The target is Excisionase (DUF1233) from Gammaproteobacteria.

Target sequence: MSQVIFNEEWVVESRLTERTGLTEGQIKNYRQKLWVEGVHFKRLTALGQTDNSKGLLWYNYPKINQLVQDA

Starting binder sequence: SNRYLREVEEAARMVRERARGLSEEDMRELAKLWAKEQKSVDKKNGYGGDPKLQAAFAEFDAAVDVLEGPELVELFVDLILRLARLLAALS

In silico complex, binder last:
């Protein structure tokens, strides 16, 4: 059997809140304190944006879901 | 060279590599959110009224809900590349 449907699924923040029940504030807190960029989330910066901490974020749902369930 | 070139090549690479990991619906939403943020940054940088930028976003806005699969991914990549060229000319 080849690919299972749950491998490496990335989602935007609105879908993450829908699937996990986390609030935007909780997501921000976890991103800053627990989650690892490149592993749990990634960032796409707008052209001409000078603040590297800014940008559009998307999230690895299976890895985040595992952490949320284990908490 | 173009000061946006490294940023745009990285963004295009990330979008193409991650297309397999995102649903089509989420890729569409990501593209829309990125375009909205890019419009805001353009305004902050003094480029918000440029008609070539406005045309690029209008073309994207007209197609983003219609195109599917690989064409949607390439629409998003093409927007990024087109904006990099336009912004380099304005800066």
């Amino acid at each position: 059997m080849s690919q299972v449907i749950f491998n490496e699924e990335w989602v935007v923040e609105s879908r993450l809140t829908e699937r996990t029940g986390l609030t935007e504030g909780q997501i921000k807190n976890y991103r800053q304190k627990l989650w690892v960029e490149g592993v749990h989330f990634k960032r796409l910066t707008a052209l001409g944006q000078t603040d590297n901490s800014k940008g559009l974020l998307w999230y690895n749902y299976p890895k985040i879901n595992q952490l949320v369930q284990d908490a | 060279s173009n000061r946006y070139l490294r940023e745009v090549e990285e963004a295009a690479r990330m979008v193409r590599e991650r297309a397999r990991g995102l649903s089509e619906e989420d890729m569409r939403e990501l593209a829309k959110l990125w375009a909205k943020e890019q419009k805001s940054v353009d305004k902050k940088n003094g480029y918000g009224g440029d008609p070539k930028l406005q045309a690029a976003f209008a073309e994207f806005d007209a197609a983003v809900d219609v195109l599917e699969g690989p064409e949607l991914v390439e629409l998003f990549v093409d927007l990024i590349l087109r904006l990099a060229r336009l912004l380099a000319a304005l800066s």

All structures and all verdicts on binding here come from predictions of the interface, not from measurements.

## Round 1: Arg18 to Met

Replacing Arg18 with Met in the binder's first helix greatly improves the modelled interface. Arg18 lies against the target's Lys42 and Trp58, putting its positive charge close to that of the lysine. Met18 keeps the Trp58 contact and reaches target Leu44. Elsewhere, binder Glu17 gains a salt bridge to Lys42, and binder Arg3 a hydrogen bond to the backbone of target Gln49. A neutral, flexible side chain probably relieves the repulsion while suiting this hydrophobic patch. The variant becomes the working design.

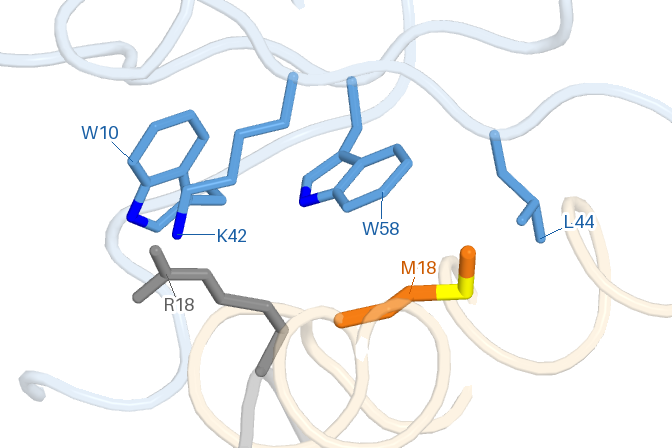
Arg18 to Met, with the old side chain in gray, the new one in orange, and target Trp10, Lys42, Leu44 and Trp58 in blue. The close-ups each come from a single predicted structure, whose polar contacts are dashed; the discussion ignores those that don't recur across predictions.

## Round 2: Leu22 to His, Leu30 to Trp

Leu22 to His, in the binder loop after helix 1, and Leu30 to Trp, in helix 2, are together computed to be strongly unfavorable. Leu22 touches target Trp10, Val11 and Trp58 and bonds backbone to backbone with Asn7, whereas His22 engages only Trp10. Trp30 keeps the leucine's contacts with target Val12, Leu56 and Trp58 and adds Leu44, which binder Met18 loses. Poorer hydrophobic cover at position 22 or crowding at 30 could be responsible. Neither replacement is kept.

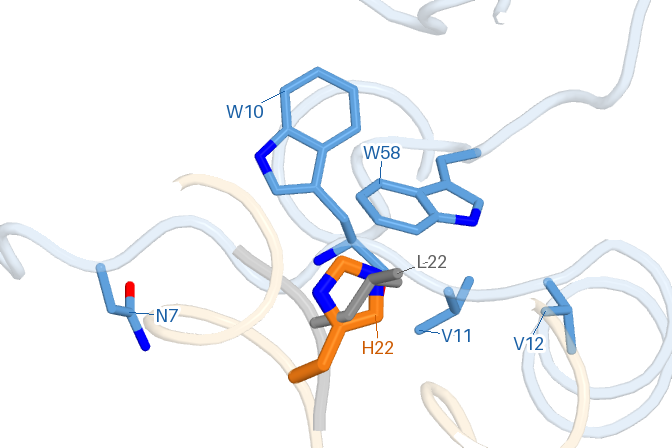
Leu22 to His, beside target Asn7, Trp10, Val11, Val12 and Trp58.

## Round 3: Gly21 to Asn

With Gly21 to Asn at the end of binder helix 1, the modelled interface deteriorates. The glycine backbone hydrogen-bonds to the backbones of target Glu9 and Trp10. Asn21 keeps the Trp10 bond and rests against that residue, but loses the bond to Glu9. In this setting, the added packing may not make up for the reduced backbone pairing. The working design is unchanged.

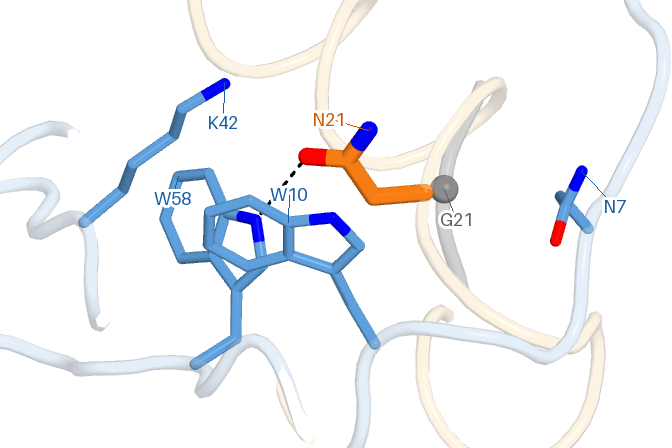
Gly21 to Asn, with target Asn7, Trp10, Lys42 and Trp58.

## Round 4: Glu25 to Tyr, Val41 to Gln

Glu25 to Tyr and Val41 to Gln, both in binder helix 2, leave the modelled interface about level. Tyr25 only grazes target Arg15, with which the glutamate forms a salt bridge. Gln41 keeps the valine's contacts with target Ala46 and Gln49 and adds Gly48. Binder Arg3 and Asp26 also lose their hydrogen bonds to the target backbone. These losses may be cheap or may be offset at position 41. The pair is not carried forward.

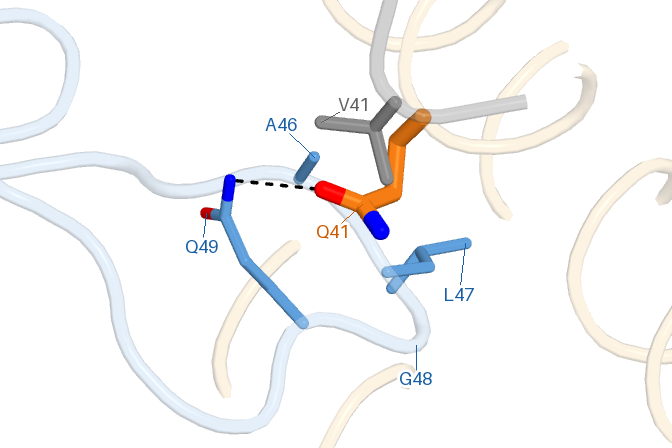
Val41 to Gln, along target Ala46, Leu47, Gly48 and Gln49.

## Round 5: Arg20 to Pro

The replacement Arg20 to Pro, late in binder helix 1, is computed to be unfavorable. Arg20 makes only glancing contact with target Phe6 and Asn7. Pro20 gains a backbone hydrogen bond with Asn7, but binder Arg3 lets go of target Gly48 and Gln49, and binder Met14 of target Lys42. Proline lacks the amide hydrogen that a helix relies on, so it may disturb how this helix sits. Arg20 stays.

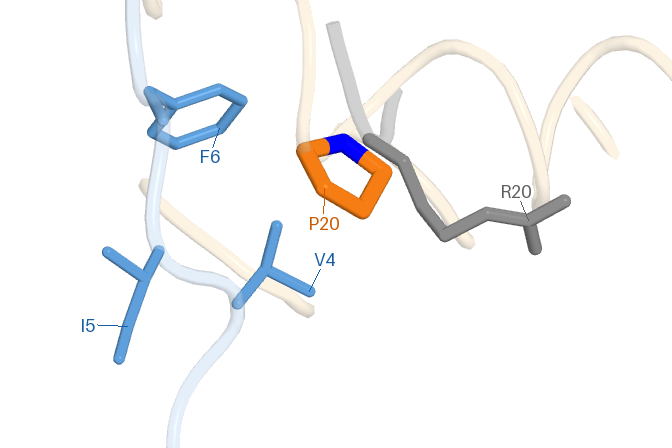
Arg20 to Pro, near target Val4, Ile5 and Phe6.

## Round 6: Ala11 to Val

The modelled interface deteriorates with Ala11 to Val, midway along binder helix 1. Ala11 is just within reach of target Leu44 and Leu47. Val11 makes fuller contact with Leu44, yet binder Met14 loses target Lys42 and binder Arg3 loses its bond to target Gln49. Valine is bulkier and less suited to a helix than alanine, and it may nudge its neighbors out of place. The working design retains Ala11.

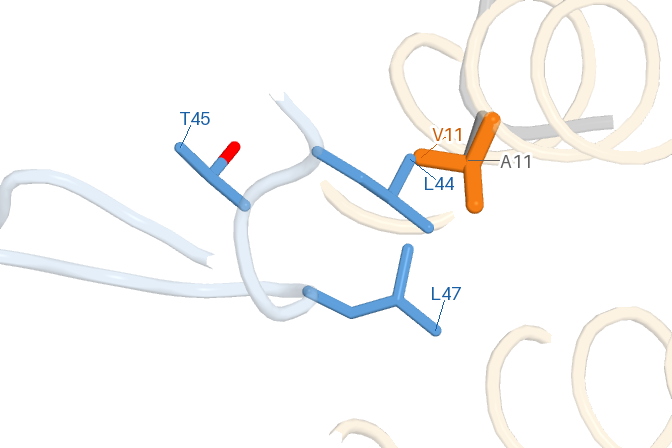
Ala11 to Val, facing target Leu44, Thr45 and Leu47.

## Round 7: Asn45 to Gly

Asn45 to Gly, at the far end of binder helix 2, is computed to be unfavorable. Asn45 hydrogen-bonds to the backbone of target Gly48, while Gly45 has no lasting contact with the target. Binder Arg3 and Val41 also lose contacts with the target loop at Gly48 and Gln49. The asparagine's amide seems to help fasten this loop, and glycine may loosen the helix end as well. Asn45 is retained.

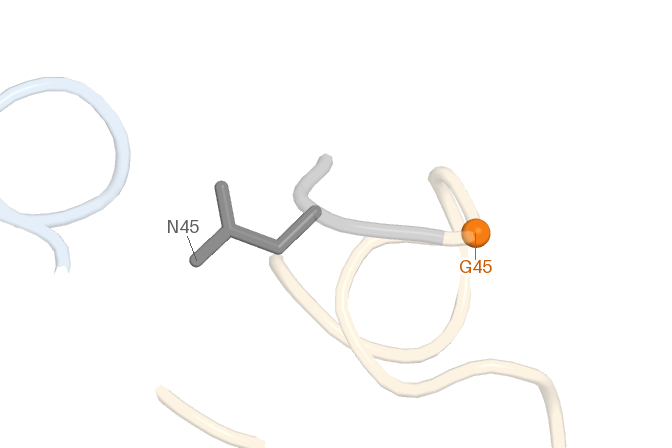
Asn45 to Gly, with the old binder superimposed on the new pose and no target residue near enough to draw.

## Round 8: Ala84 to Val

Under Ala84 to Val, in binder helix 4, the modelled interface deteriorates sharply. Ala84 only brushes target Leu47, and Val84 presses against it. Meanwhile binder Arg3 loses target Gly48 and Gln49, and binder Glu7 loses its hydrogen bond to the Gly48 backbone. The extra bulk plausibly keeps the target loop from settling against helix 1. The replacement is dropped.

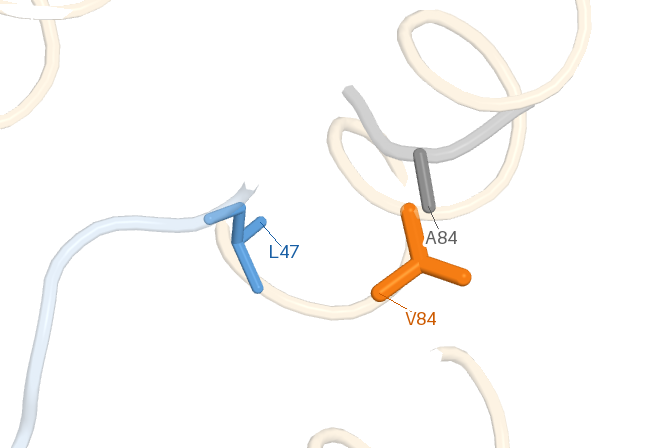
Ala84 to Val, next to target Leu47.

## Round 9: Ala84 to Leu

Ala84 to Leu, at the same binder position, is computed to be strongly unfavorable. Leu84 also makes fuller contact with target Leu47, but binder Tyr4 loses that residue and Arg3 again comes away from the target loop. Leucine forms helices readily, so size is a likelier shared cause than valine's poor helix preference. Leu47 appears to need the room that alanine leaves, and Ala84 stays.

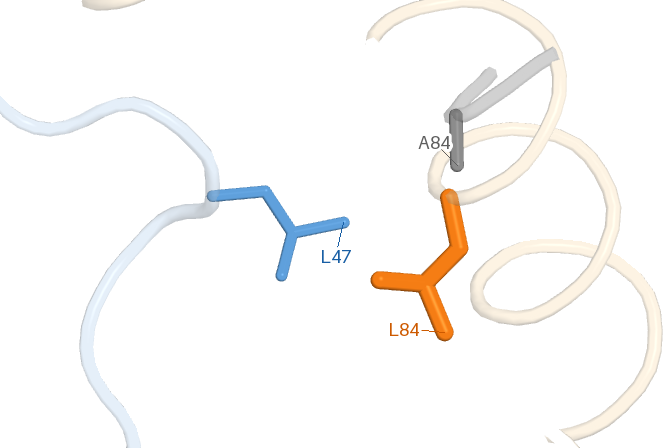
Ala84 to Leu, next to target Leu47.

## Round 10: Met18 to Phe, Leu87 to Trp

Combining Met18 to Phe in binder helix 1 with Leu87 to Trp in helix 4 makes the modelled interface deteriorate severely. Phe18 keeps target Trp58 but trades Leu44 for Trp10 and Lys42. Leu87 lightly touches target Leu47, whereas Trp87 lies on Gly48, and binder Arg3 and Glu7 lose their hold on that loop. This resembles the effect of added bulk at position 84, although the two replacements cannot be judged separately. Neither is kept.

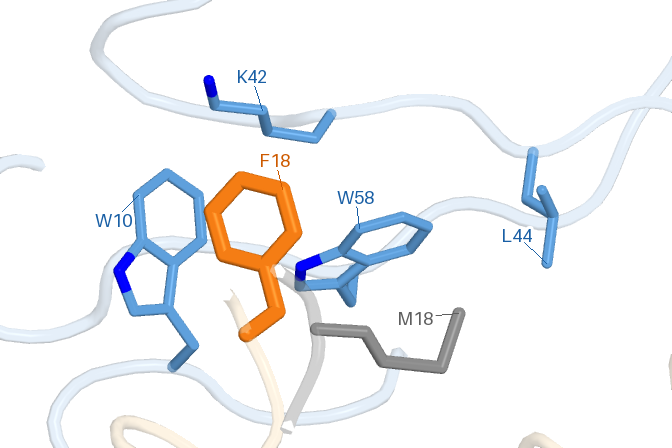
Met18 to Phe, among target Trp10, Lys42, Leu44 and Trp58.

## Round 11: Arg3 to Glu

The charge reversal Arg3 to Glu, near the start of binder helix 1, is computed to be unfavorable. Arg3 rests on target Gly48 and hydrogen-bonds to the Gln49 backbone. Glu3 finds no stable partner on the target, and neighboring binder Tyr4 loses target Leu47 and Gly48. Glutamate is shorter and cannot donate side-chain hydrogen bonds as arginine does, which may let this end of the helix drift from the loop. Arg3 remains.

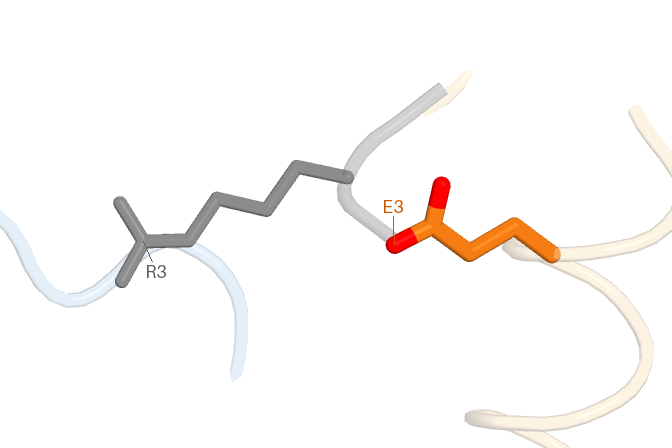
Arg3 to Glu, with the old binder overlaid on the new pose and no target residue close enough to show.

## Round 12: Asp26 to Glu, Ile80 to Glu

With Asp26 to Glu in binder helix 2 and Ile80 to Glu in helix 4, the modelled interface deteriorates. Glu26 preserves the aspartate's salt bridge to target Arg15 and its contact with Val12, but not its hydrogen bond to the Val12 backbone. Binder Glu25 loses its own bridge to Arg15. Ile80 skims target Leu47, and Glu80 skims both Leu44 and Leu47. The cost could come from the longer acid at 26, from a charge beside leucines at 80, or from both. The working design stands.

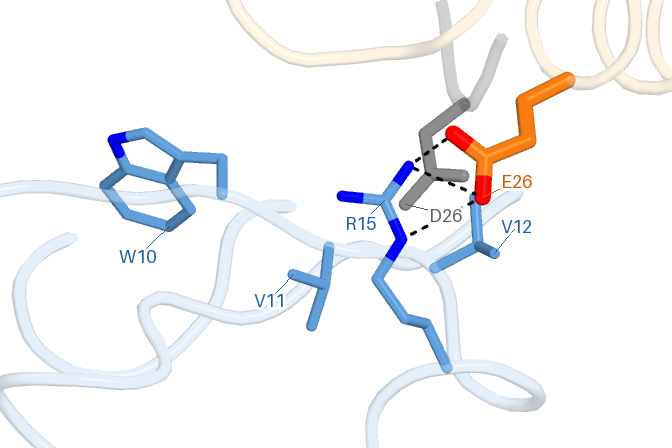
Asp26 to Glu, with target Trp10, Val11, Val12 and Arg15.

## Round 13: Met18 to Trp, Gly21 to Tyr

Met18 to Trp and Gly21 to Tyr, both in binder helix 1, are computed to be unfavorable as a pair. Trp18 stays on target Trp58 but exchanges Leu44 for Leu56. Tyr21 lies against target Glu8 and Trp10, keeping the backbone bond to Trp10 and losing that to Glu9. Binder Arg3 and Met14 also shed contacts. Two large rings about a turn apart may be too much for the helix to seat well. Both are set aside.

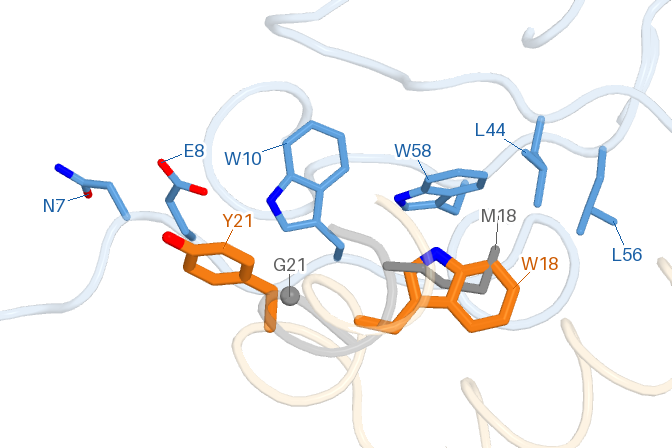
Met18 to Trp and Gly21 to Tyr, with target Asn7, Glu8, Trp10, Leu44, Leu56 and Trp58.

## Round 14: Gly21 to Asn, Leu30 to Ser

When Gly21 to Asn is paired with Leu30 to Ser in binder helix 2, the modelled interface improves. Asn21 rests on target Trp10 and this time keeps the backbone bonds to both Glu9 and Trp10. Ser30 gives up the leucine's contact with target Val12, stays against Leu56 and Trp58, and hydrogen-bonds to Trp58. Binder Met18 shifts from target Leu44 to Trp10, and binder Glu37 gains a hydrogen bond to target Ser53.

Since Asn21 alone is unfavorable in round 3, Ser30 makes the difference in this combination, perhaps because a smaller side chain allows a closer fit around Trp58. Both replacements enter the working design.

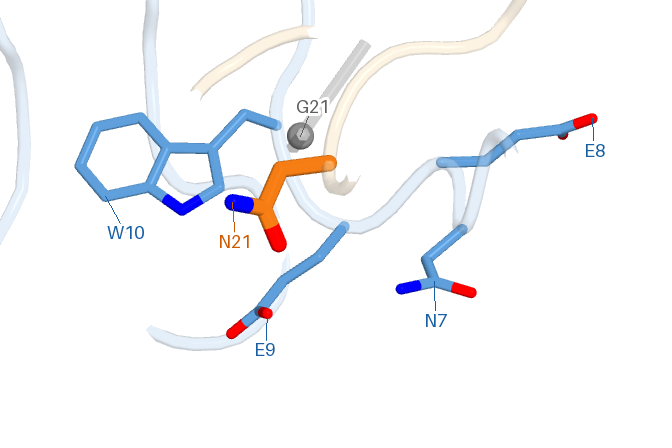
Gly21 to Asn, alongside target Asn7, Glu8, Glu9 and Trp10.

## Round 15: Val8 to Gly

Val8 to Gly in binder helix 1 is computed to be roughly neutral. Either residue makes only marginal contact with target Leu47, so the valine side chain probably adds little. Binder Glu17 loses its salt bridge to target Lys42, and binder Trp34 its contact with target Leu56, without evident cost. The replacement is not adopted in this round.

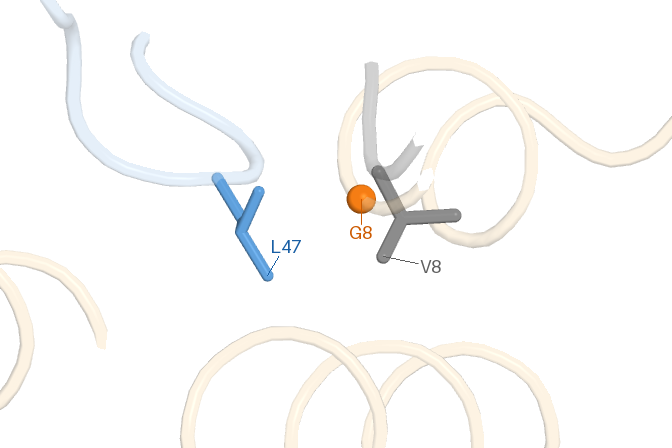
Val8 to Gly, near target Leu47.

## Round 16: Asn21 to Ala, Ser30 to Ala

The modelled interface holds about steady with the binder replacements Asn21 to Ala and Ser30 to Ala. Ala21 keeps the asparagine's contacts with target Glu9 and Trp10 and extends the backbone pairing to Glu8. Ala30 still touches target Leu56 but loses both packing and hydrogen bond with Trp58, which binder Glu17 now contacts. Small size at position 30 may therefore matter more than the hydroxyl, though compensation from Ala21 is possible. Asn21 and Ser30 remain.

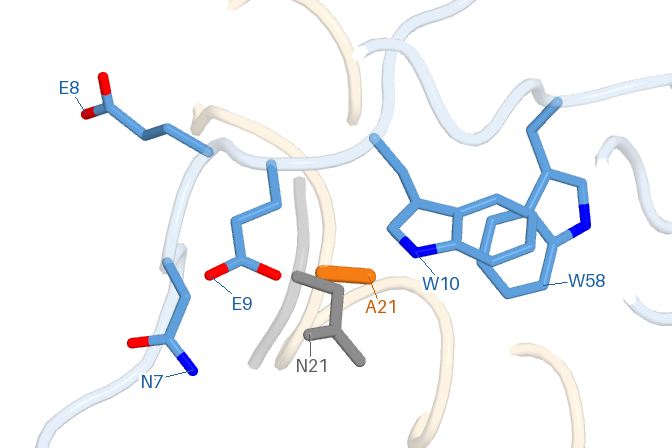
Asn21 to Ala, with target Asn7, Glu8, Glu9, Trp10 and Trp58.

## Round 17: Leu33 to Met, Gln38 to Ile

Leu33 to Met and Gln38 to Ile, both in binder helix 2, are computed to be highly unfavorable. Met33 contacts target Leu56 just as the leucine does. Gln38 lies against target Ala46 and Leu47 and hydrogen-bonds to the Leu47 backbone, and Ile38 sustains none of this. Binder Glu7 and Trp34 also lose their hydrogen bonds to that loop. The contacts point toward the missing glutamine amide, although no variant tests it alone. Neither replacement is kept.

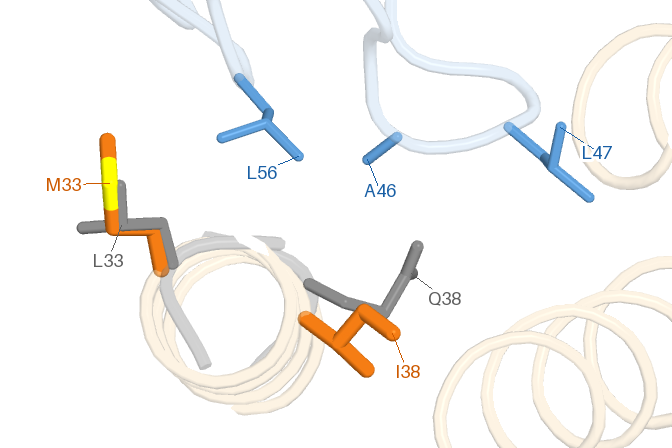
Leu33 to Met and Gln38 to Ile, with target Ala46, Leu47 and Leu56.

## Round 18: Val41 to Ala

Val41 to Ala in binder helix 2 leaves the modelled interface essentially unchanged. Val41 sits against target Ala46, while Ala41 only skirts Ala46, Leu47 and Gln49. Binder Leu87 also loses its contact with Leu47. Taken with round 4, this suggests that position 41 tolerates quite different side chains. The working design keeps Val41.

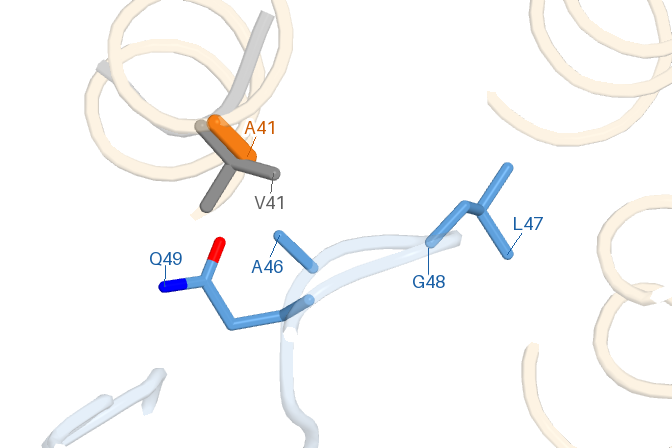
Val41 to Ala, beside target Ala46, Leu47, Gly48 and Gln49.

## Round 19: Val8 to Gly, Ala19 to Ser

Val8 to Gly together with Ala19 to Ser, both in binder helix 1, is computed to be favorable. Position 8 still just grazes target Leu47. Ala19 lightly touches target Ile5 and Phe6, whereas Ser19 has no persistent target contact. The losses of round 15 recur, and binder Glu37 moves its hydrogen bond from target Ser53 to Gln49. Because Gly8 alone is neutral, the gain appears to need Ser19, alone or in combination, but the contacts at these positions do not explain it. Both replacements are carried forward.

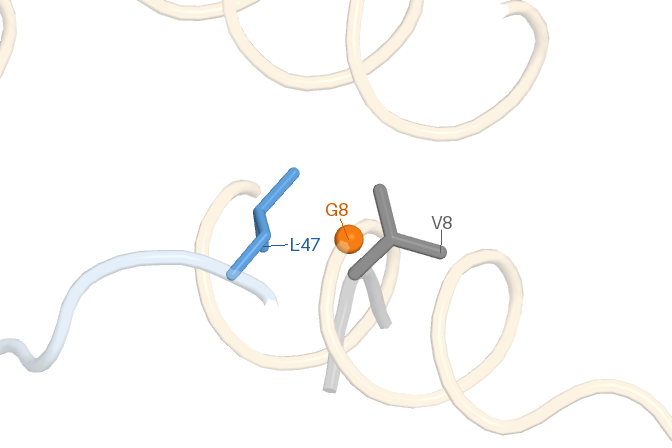
Val8 to Gly, shown with target Leu47.

## The best design

The working design after round 19 is the best of the series, with a confidently predicted interface that is computed to be far more favorable than that of the start. It carries Val8 to Gly, Arg18 to Met, Ala19 to Ser, Gly21 to Asn and Leu30 to Ser.

Final binder sequence: SNRYLREGEEAARMVREMSRNLSEEDMRESAKLWAKEQKSVDKKNGYGGDPKLQAAFAEFDAAVDVLEGPELVELFVDLILRLARLLAALS

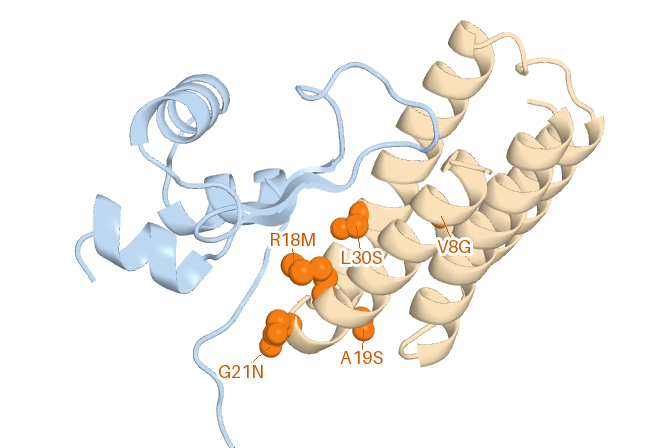
The whole final complex, with the target in pale blue, the binder in pale orange, and side chains that differ from the start as orange spheres.

## What this target wants from a binder

Over the target's Trp10, Leu44, Leu56 and Trp58, the predictions favor hydrophobic side chains, supplied here by binder Met14, Met18, Leu22, Leu33 and Trp34. Position 18 does best with methionine rather than a positive charge beside target Lys42. Position 30 suits a small residue such as serine or alanine, and the backbone at 21 pairs with that of target Trp10. Aromatic replacements at 18, 21, 22 and 30 all occur in unfavorable variants, though none is tested alone.

Along the target loop from Thr45 to Gln49, the predictions favor side chains that can hydrogen-bond to its backbone, notably binder Gln38 and Asn45, with Arg3, Tyr4, Glu7 and Trp34 also lining the loop. Near target Arg15, the best design keeps a short acid, Asp26, which also bonds to the target's Val12 backbone. Binder positions 8 and 41 appear tolerant.

The models argue against proline at 20, an acid at 3, and enlarging the alanines at 11 and especially 84. Added packing at those alanines comes with lost contacts elsewhere, so the predictions favor leaving room for the target's Leu44 and Leu47.